Side-chain swaps in a minibinder for a bS18 acetyltransferase

The target is [ribosomal protein bS18]-alanine N-acetyltransferase from Thermodesulfobacterium. The binding site lies across several of its strands and the neighbouring loops, and the binder is a helical protein of 83 residues.

Target sequence: MSKIEELQQEEDLKFIAWLEKELFEEPWDYQTLWAEFKNPFSKIWILKHQEEKLGYLIFRQILDEAEILRIGIKKEHQKKGLGTFLLNEFLRYLKTNGLKKIHLELRVDNQPALKLYQKMGFQEVYLRKGYYQNTDALVMTKTL

Starting binder sequence: DPELDALVREVYRQRNELDADDDEASDRLIDLVVDVLERYGAKEHAALVFLVFGALSLEHMIEIIERAREVKDAQEAAEAAAQ

A model of the two together, with the target as the first chain:
Amino acid sequence: MSKIEELQQEEDLKFIAWLEKELFEEPWDYQTLWAEFKNPFSKIWILKHQEEKLGYLIFRQILDEAEILRIGIKKEHQKKGLGTFLLNEFLRYLKTNGLKKIHLELRVDNQPALKLYQKMGFQEVYLRKGYYQNTDALVMTKTL
Amino acid sequence: DPELDALVREVYRQRNELDADDDEASDRLIDLVVDVLERYGAKEHAALVFLVFGALSLEHMIEIIERAREVKDAQEAAEAAAQ
Repeated sequence: MSKIEELQQEEDLKFIAWLEKELFEEPWDYQTLWAEFKNPFSKIWILKHQEEKLGYLIFRQILDEAEILRIGIKKEHQKKGLGTFLLNEFLRYLKTNGLKKIHLELRVDNQPALKLYQKMGFQEVYLRKGYYQNTDALVMTKTL
Repeated sequence: DPELDALVREVYRQRNELDADDDEASDRLIDLVVDVLERYGAKEHAALVFLVFGALSLEHMIEIIERAREVKDAQEAAEAAAQ
């Protein structure tokens, strides 16, 4: 059975830093993760199965709204519904705690993520042309 | 809306150049975001608070939350009075 635990130990940041380098061209480094871990508005979740860490979700909660900052699943475990599971459990958590909106930002060229978020009911709010080099940024929001 | 697009672009620019220890720059960025919320709707543009939040010091994170809440409350009160 897969389970989600809130990160309590700095040692779990090393897992996330390692997975970031595996998944992303511009990974968050350990120092960035440590700063976010210390941010009182932020939480970090670890997805586990039988003691194996499979993925993570980093988010901020401000009043009755939230923002997803990072989400990652080990490559060998992708396309098995774990990302959708983690997101659905996050949405359940937000609803249970009375949150009204959830935000995120993604690169426009990340079509698989864009398609997934659209299916989950996120809608485009801002499109930032030329935000980095040749990549546009898209801000999306879902009302809960 | 070309004016809103220009303002949002300026929010990104100021965020990207921000030194969190520069109180005057932080205040200017907060003022810019609040101006957008006042002119275009706090409910519709709350995402801008999140866009700048991570670049701010804790003191300024608290400040922008308070100011955004005040704008939202004022707009909700005005909307209720108009009904």

All structures and outcomes here are computed predictions, unverified by measurement. Every swap is in the binder, and each variant is compared with the parent, the best design up to that point.

True or false: H45Y, replacing a helix 3 histidine that hydrogen-bonds to target Y126, weakens predicted binding.

Prediction: True, it weakens. The variant has no reliable placement on the target, so its contacts are unknown. The longer tyrosine may be unable to reproduce the histidine's hydrogen bond.

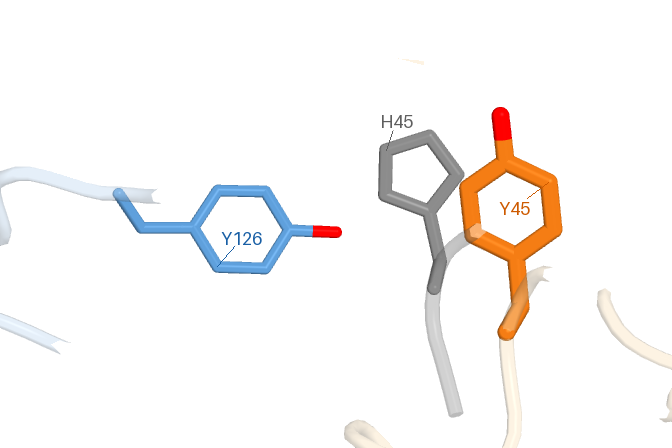
H45Y beside target Y126, with the old side chain gray, the new one orange and the target residue blue. Each close-up shows one of several predicted models, with close polar atoms joined by dashes; the text counts only contacts that most of the models share.

What happens with I65V, which shortens a helix 4 isoleucine resting against target F41, I62 and L63?

Prediction: Binding improves greatly, and this variant becomes the parent. Valine keeps target F41 and I62, while binder V49 gains target I62 and binder F50 gains target R60. Removing one methyl group probably lets neighbouring helix 3 settle closer.

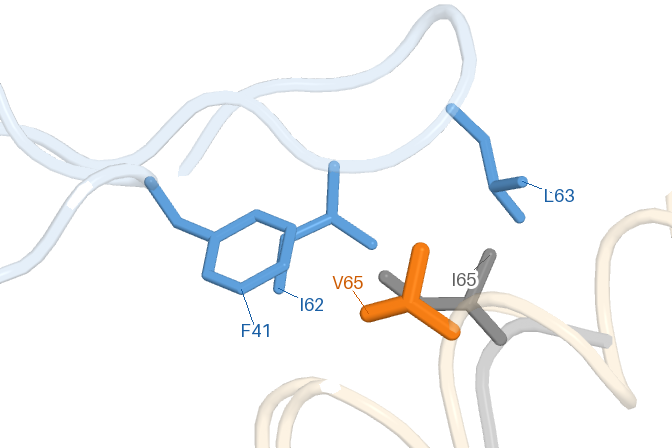
I65V with target F41, I62 and L63.

Is F53I an upgrade on the parent, whose helix 3 phenylalanine lies against target F41, R60 and I62?

Prediction: No, it is a downgrade. Isoleucine meets the same three residues, but binder A47 loses target H103 and binder I62 loses target F41. A branched chain in place of a flat ring may change how the binder sits.

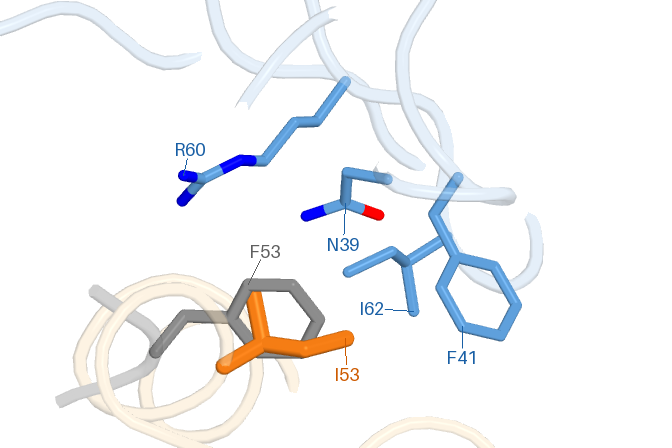
F53I with target N39, F41, R60 and I62.

Would the binder hold on more firmly with A46L, enlarging a helix 3 alanine that only grazes target L63 and E65?

Prediction: Yes, far more firmly, and the swap is carried forward. Leucine sits against both residues, and binder V65 now reaches target L63 too. The longer nonpolar chain likely fills a gap, covering the target's leucine and the carbon stem of its glutamate.

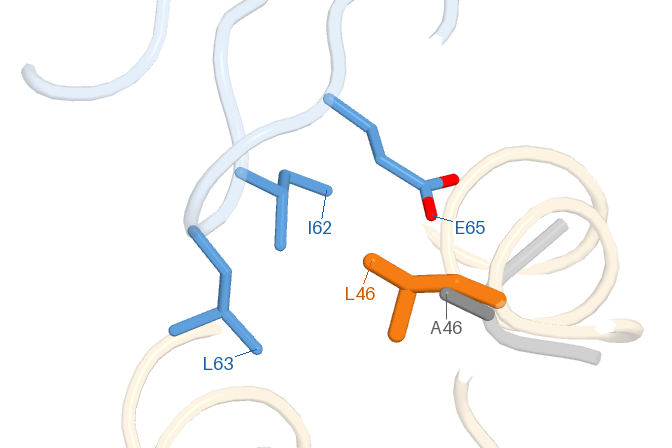
A46L with target I62, L63 and E65.

Binder F53 contacts target F41, R60 and I62, while binder L58, in helix 4, touches target loop residue P40. True or false: F53L with L58V weakens modelled binding.

Prediction: True, it becomes weaker. Both smaller residues keep their partners. Binder F50 adds target Q61 and binder M61 adds target N39 and F41, while binder V65 loses target L63. Extra contacts need not mean a better fit, and this variant cannot separate the two swaps.

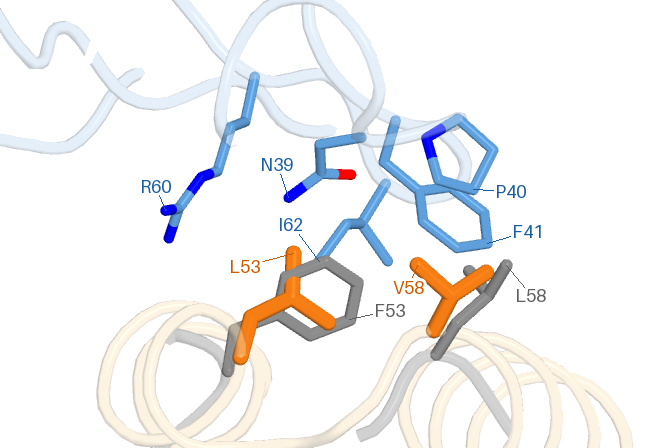
F53L and L58V with target N39, P40, F41, R60 and I62.

What happens with F50D, which puts aspartate where a helix 3 ring spans target R60, I62, E65, A66, E67 and H103?

Prediction: Binding gets much weaker, and no dependable bound arrangement emerges. The swap probably costs twice, removing a broad nonpolar surface and bringing a negative charge near two target glutamates.

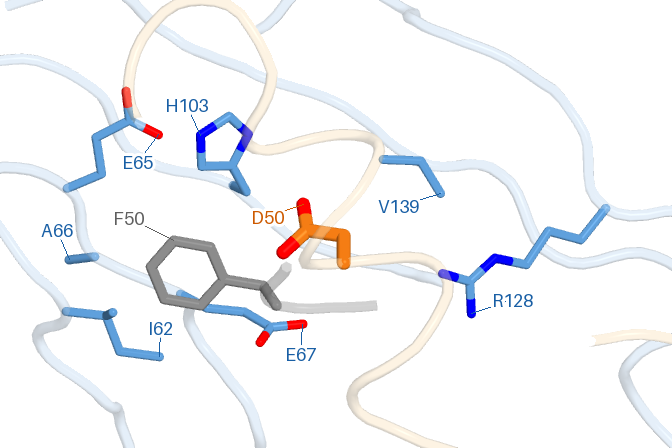
F50D with target residues including I62, E65, E67 and H103.

Is R15D an upgrade, given that this helix 1 arginine sits near another positive charge, target R128?

Prediction: No, it is a sideways move, and the parent stays. Aspartate forms a salt bridge with target R128, which binder L51 now also touches. The attraction may do little more than repay the cost of drawing the charges away from water.

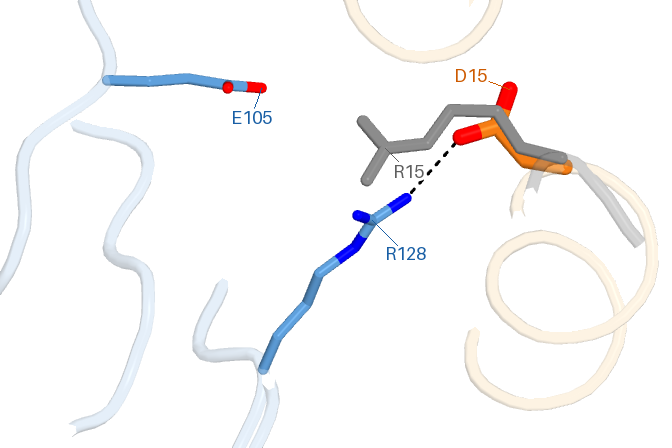
R15D with target E105 and R128.

Binder R15 lies near target R128, and binder V65 rests on target F41, I62 and L63. Would R15F together with V65I give a firmer hold?

Prediction: No, a far looser one. Phenylalanine lies against target R128, isoleucine keeps valine's partners, and binder N16 gains target Y131. These contacts do not explain the drop. The earlier I65V result casts suspicion on isoleucine, though R15F may contribute.

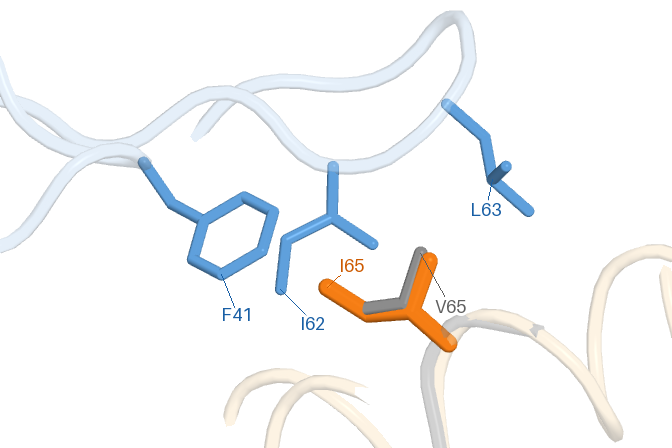
V65I with target F41, I62 and L63.

Binder Q14, in helix 1, has no lasting contact with the target, whereas binder F50 lies across the target's strands. True or false: Q14R with F50H weakens predicted binding.

Prediction: True, and by a large margin. The new arginine also finds no steady partner, while histidine keeps the old ring's neighbours except target R60. The smaller, more polar ring is the likelier cause, although the swaps are not tested apart.

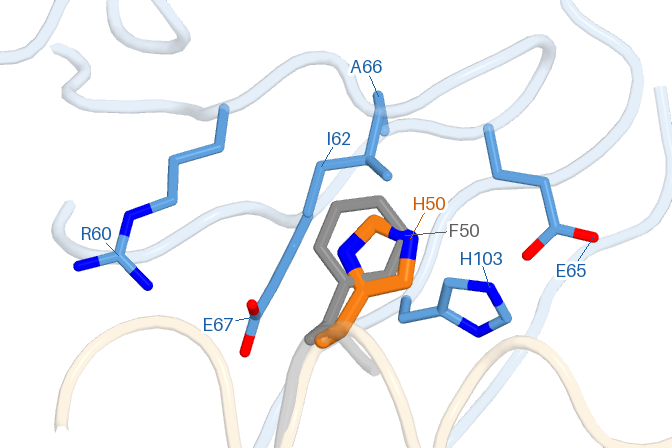
F50H with target R60, I62, E65, A66, E67 and H103.

What happens with F50L, which exchanges that same ring on the target's strands for a branched nonpolar chain?

Prediction: Binding weakens sharply. Leucine reaches only target I62 and E67. Binder L46 gains target I62, but binder V8 and H45 lose target Y126, and binder K43 loses its backbone hydrogen bond to target K101. Being nonpolar seems insufficient here, and the ring's shape may help position the whole binder.

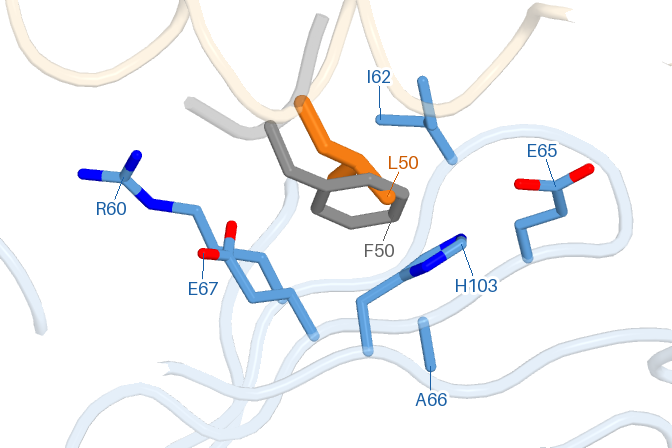
F50L with target R60, I62, E65, A66, E67 and H103.

Is L46N an upgrade over the parent, where the leucine covers target L63 and E65?

Prediction: No, it is a major downgrade. Asparagine scarcely reaches either residue, although binder L51 picks up target Y126. A short polar amide apparently leaves this spot uncovered, much as alanine does.

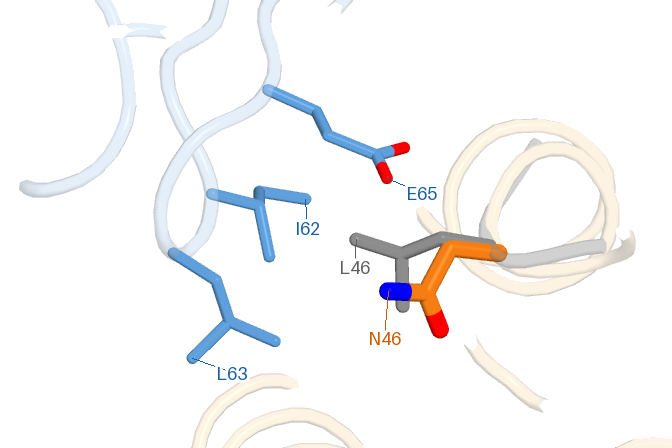
L46N with target I62, L63 and E65.

Would the binder grip more firmly with F53L alone, replacing the ring beside target F41, R60 and I62?

Prediction: No, less firmly. Leucine retains all three neighbours, but binder V49 loses target I62. Since isoleucine also falls short, a flat aromatic face probably fits best against the target's phenylalanine and arginine.

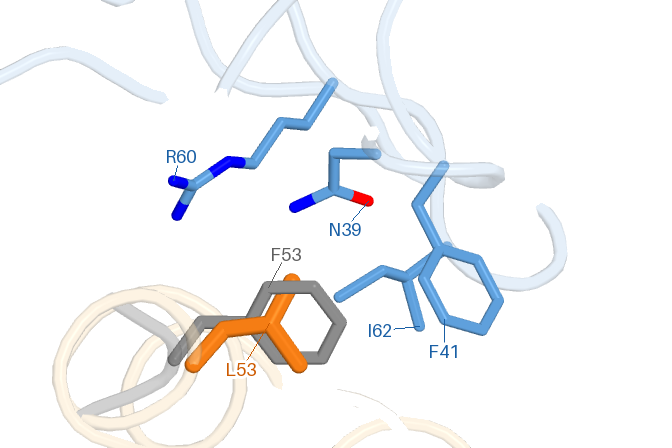
F53L with target N39, F41, R60 and I62.

True or false: A47Y, enlarging a helix 3 alanine that touches target H103 and Y126, weakens computed binding.

Prediction: False, it barely shifts, and the parent is kept. Tyrosine contacts target H103 and V125, but target Y126 loses touch with this position and with binder H45 and L48. The gains and losses plausibly cancel.

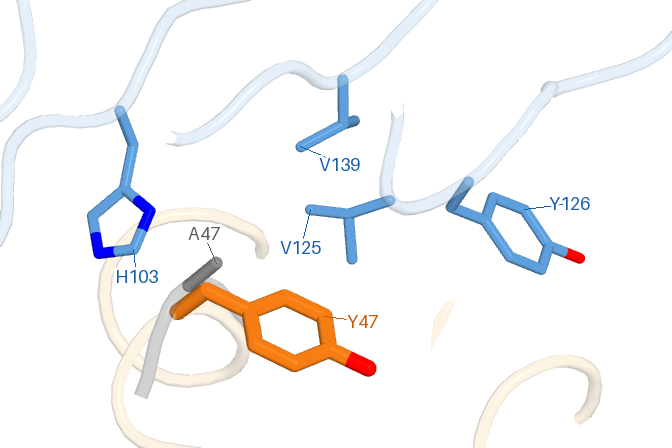
A47Y with target H103, V125, Y126 and V139.

What happens with L46P, which places proline where leucine leans on target L63 and E65?

Prediction: Binding becomes far weaker, and the variant cannot be placed on the target with confidence. Proline lacks both leucine's reach and the backbone NH used in helical hydrogen bonds, so it may disturb helix 3 as well as uncover the patch.

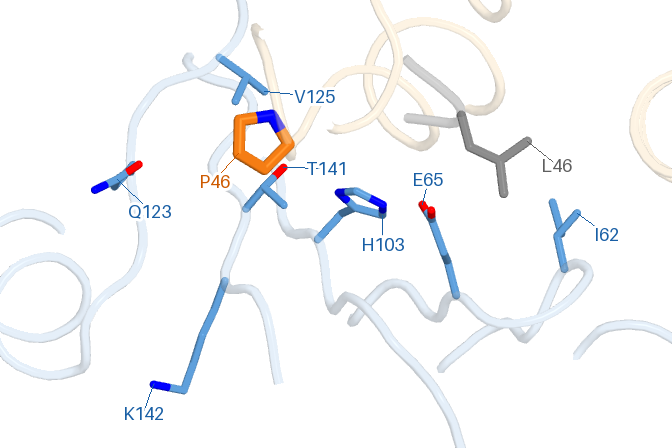
L46P laid onto the parent's pose, with target residues including I62, E65 and H103.

Is F50S an upgrade, with a small hydroxyl-bearing residue replacing the ring that covers target R60, I62, E67 and their neighbours?

Prediction: No, it is a steep downgrade. Serine hydrogen-bonds to target R60 and E67, with a backbone hydrogen bond to that arginine as well, but binder V8, H45 and A47 all lose target Y126. The polar bonds seem a poor substitute for the surface the ring buries.

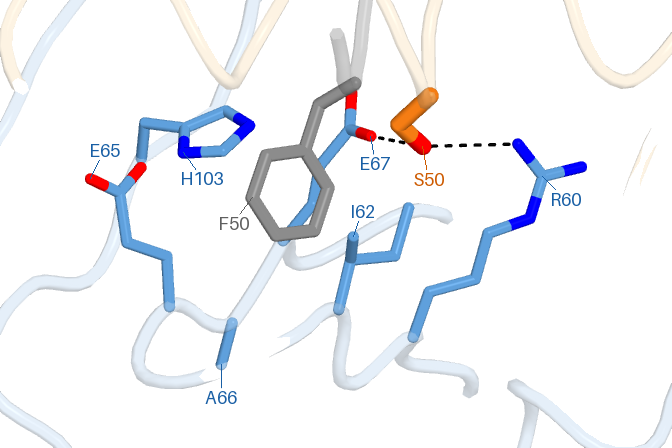
F50S with target R60, I62, E65, A66, E67 and H103.

Would the hold be firmer with F50Y, adding a hydroxyl to the ring that meets target R60, I62, E65, A66, E67 and H103?

Prediction: No, it is much less firm. Tyrosine keeps all those partners and hydrogen-bonds to the backbone of target I62, E65 and A66, while binder V49 loses target I62. The contacts hardly explain so large a fall. Perhaps the hydroxyl crowds the site or is costly to bury.

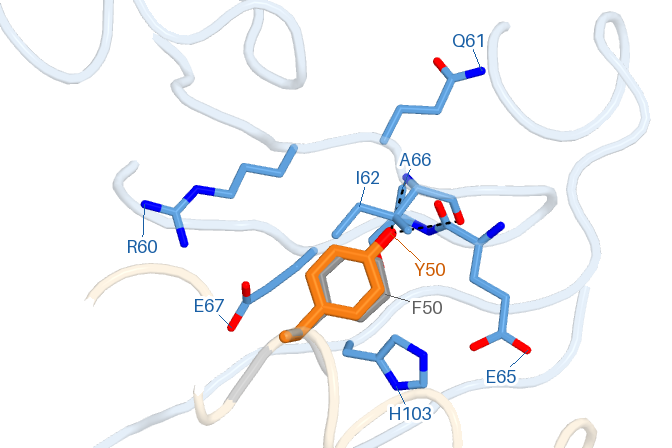
F50Y with target residues including I62, E65 and A66.

Binder Y12, in helix 1, rests on target L127 and R128, and binder A47 on target H103 and Y126. True or false: Y12D with A47W weakens expected binding.

Prediction: False, it strengthens, and this variant becomes the parent. Aspartate forms a salt bridge with target R128 and both touches and hydrogen-bonds to target Y126. Tryptophan spreads over target H103, V125, Y126 and V139. Binder L51 gains target R128, while binder H45 and L48 lose target Y126. The charge pairing, the broad ring or both could be responsible.

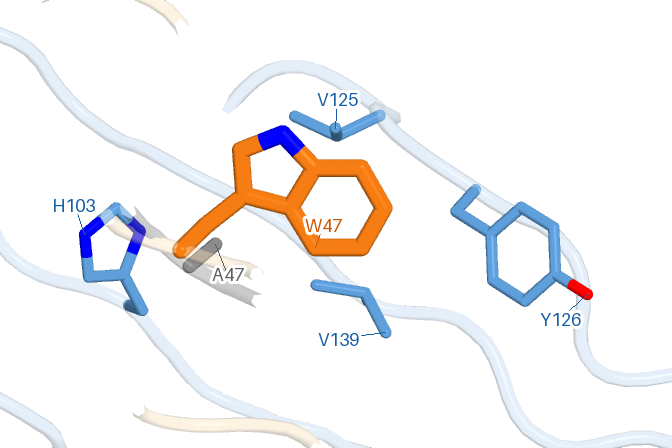
A47W with target H103, V125, Y126 and V139.

What happens with F50A and G54W, removing the ring that spans the target's strands and adding one a helical turn along, where glycine just brushes target R60?

Prediction: Binding gets weaker. Alanine hardly reaches target I62 and E67, while the new tryptophan finds target W28 and L69. Binder W47 loses target V125, and binder V65 loses target I62. The added ring occupies a different spot, so it probably cannot stand in for the old one, though its own effect is not isolated.

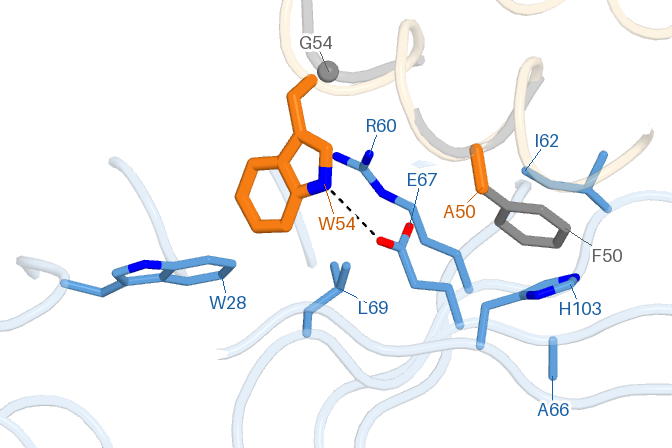
F50A and G54W with target residues including W28, R60, I62, E67 and L69.

Is L51W an upgrade on the parent, in which this helix 3 leucine touches target R128?

Prediction: No, it is a downgrade. Tryptophan contacts target Y126 as well as R128, but binder D12 loses its hydrogen bond and other contact with that tyrosine. The bulky ring may displace a useful neighbour.

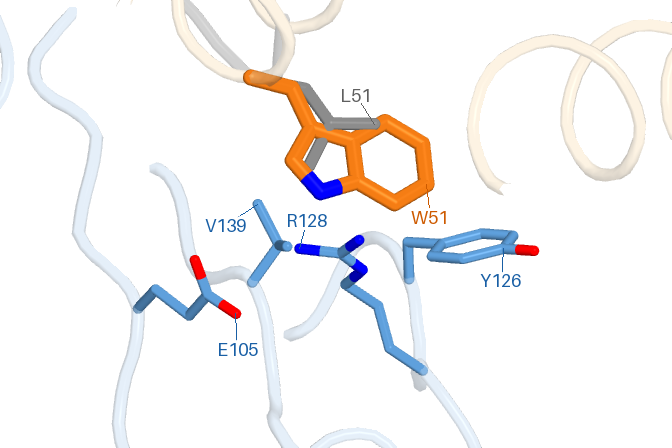
L51W with target E105, Y126, R128 and V139.

The best design overall carries Y12D, A46L, A47W and I65V. It is predicted to bind far better than the starting design, with a confidently modelled interface.

Final binder sequence: DPELDALVREVDRQRNELDADDDEASDRLIDLVVDVLERYGAKEHLWLVFLVFGALSLEHMIEIVERAREVKDAQEAAEAAAQ

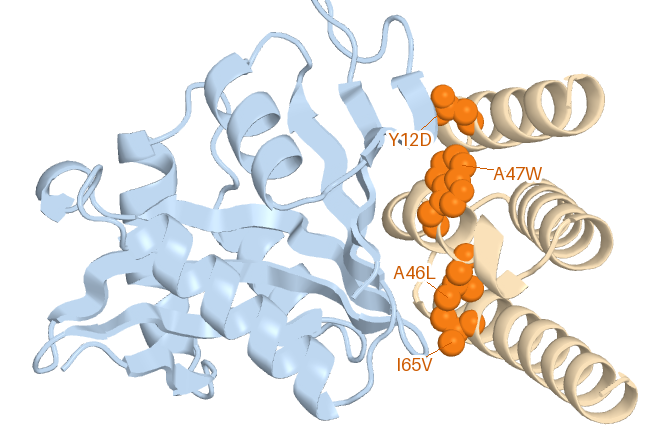
The final complex, with the target pale blue, the binder pale orange and the side chains that differ from the start as orange spheres.

What does this target want from a binder? The predictions favor an interface carried by nonpolar side chains on helix 3. At binder position 50 they favor phenylalanine, lying across the target's strands around I62, E67 and H103. They also favor phenylalanine at 53 against target F41 and R60, leucine at 46 over target L63 and E65, and, on helix 4, valine over isoleucine at 65. Around target Y126 and R128, they favor binder W47 and D12, which are tested only together.

The predictions argue against replacing binder F50, even with tyrosine, and against leucine or isoleucine at 53, alanine, asparagine or proline at 46, tyrosine at 45 and tryptophan at 51. Across these variants, a side chain that fits the surface appears to do more for predicted binding than an extra hydrogen bond or salt bridge alone.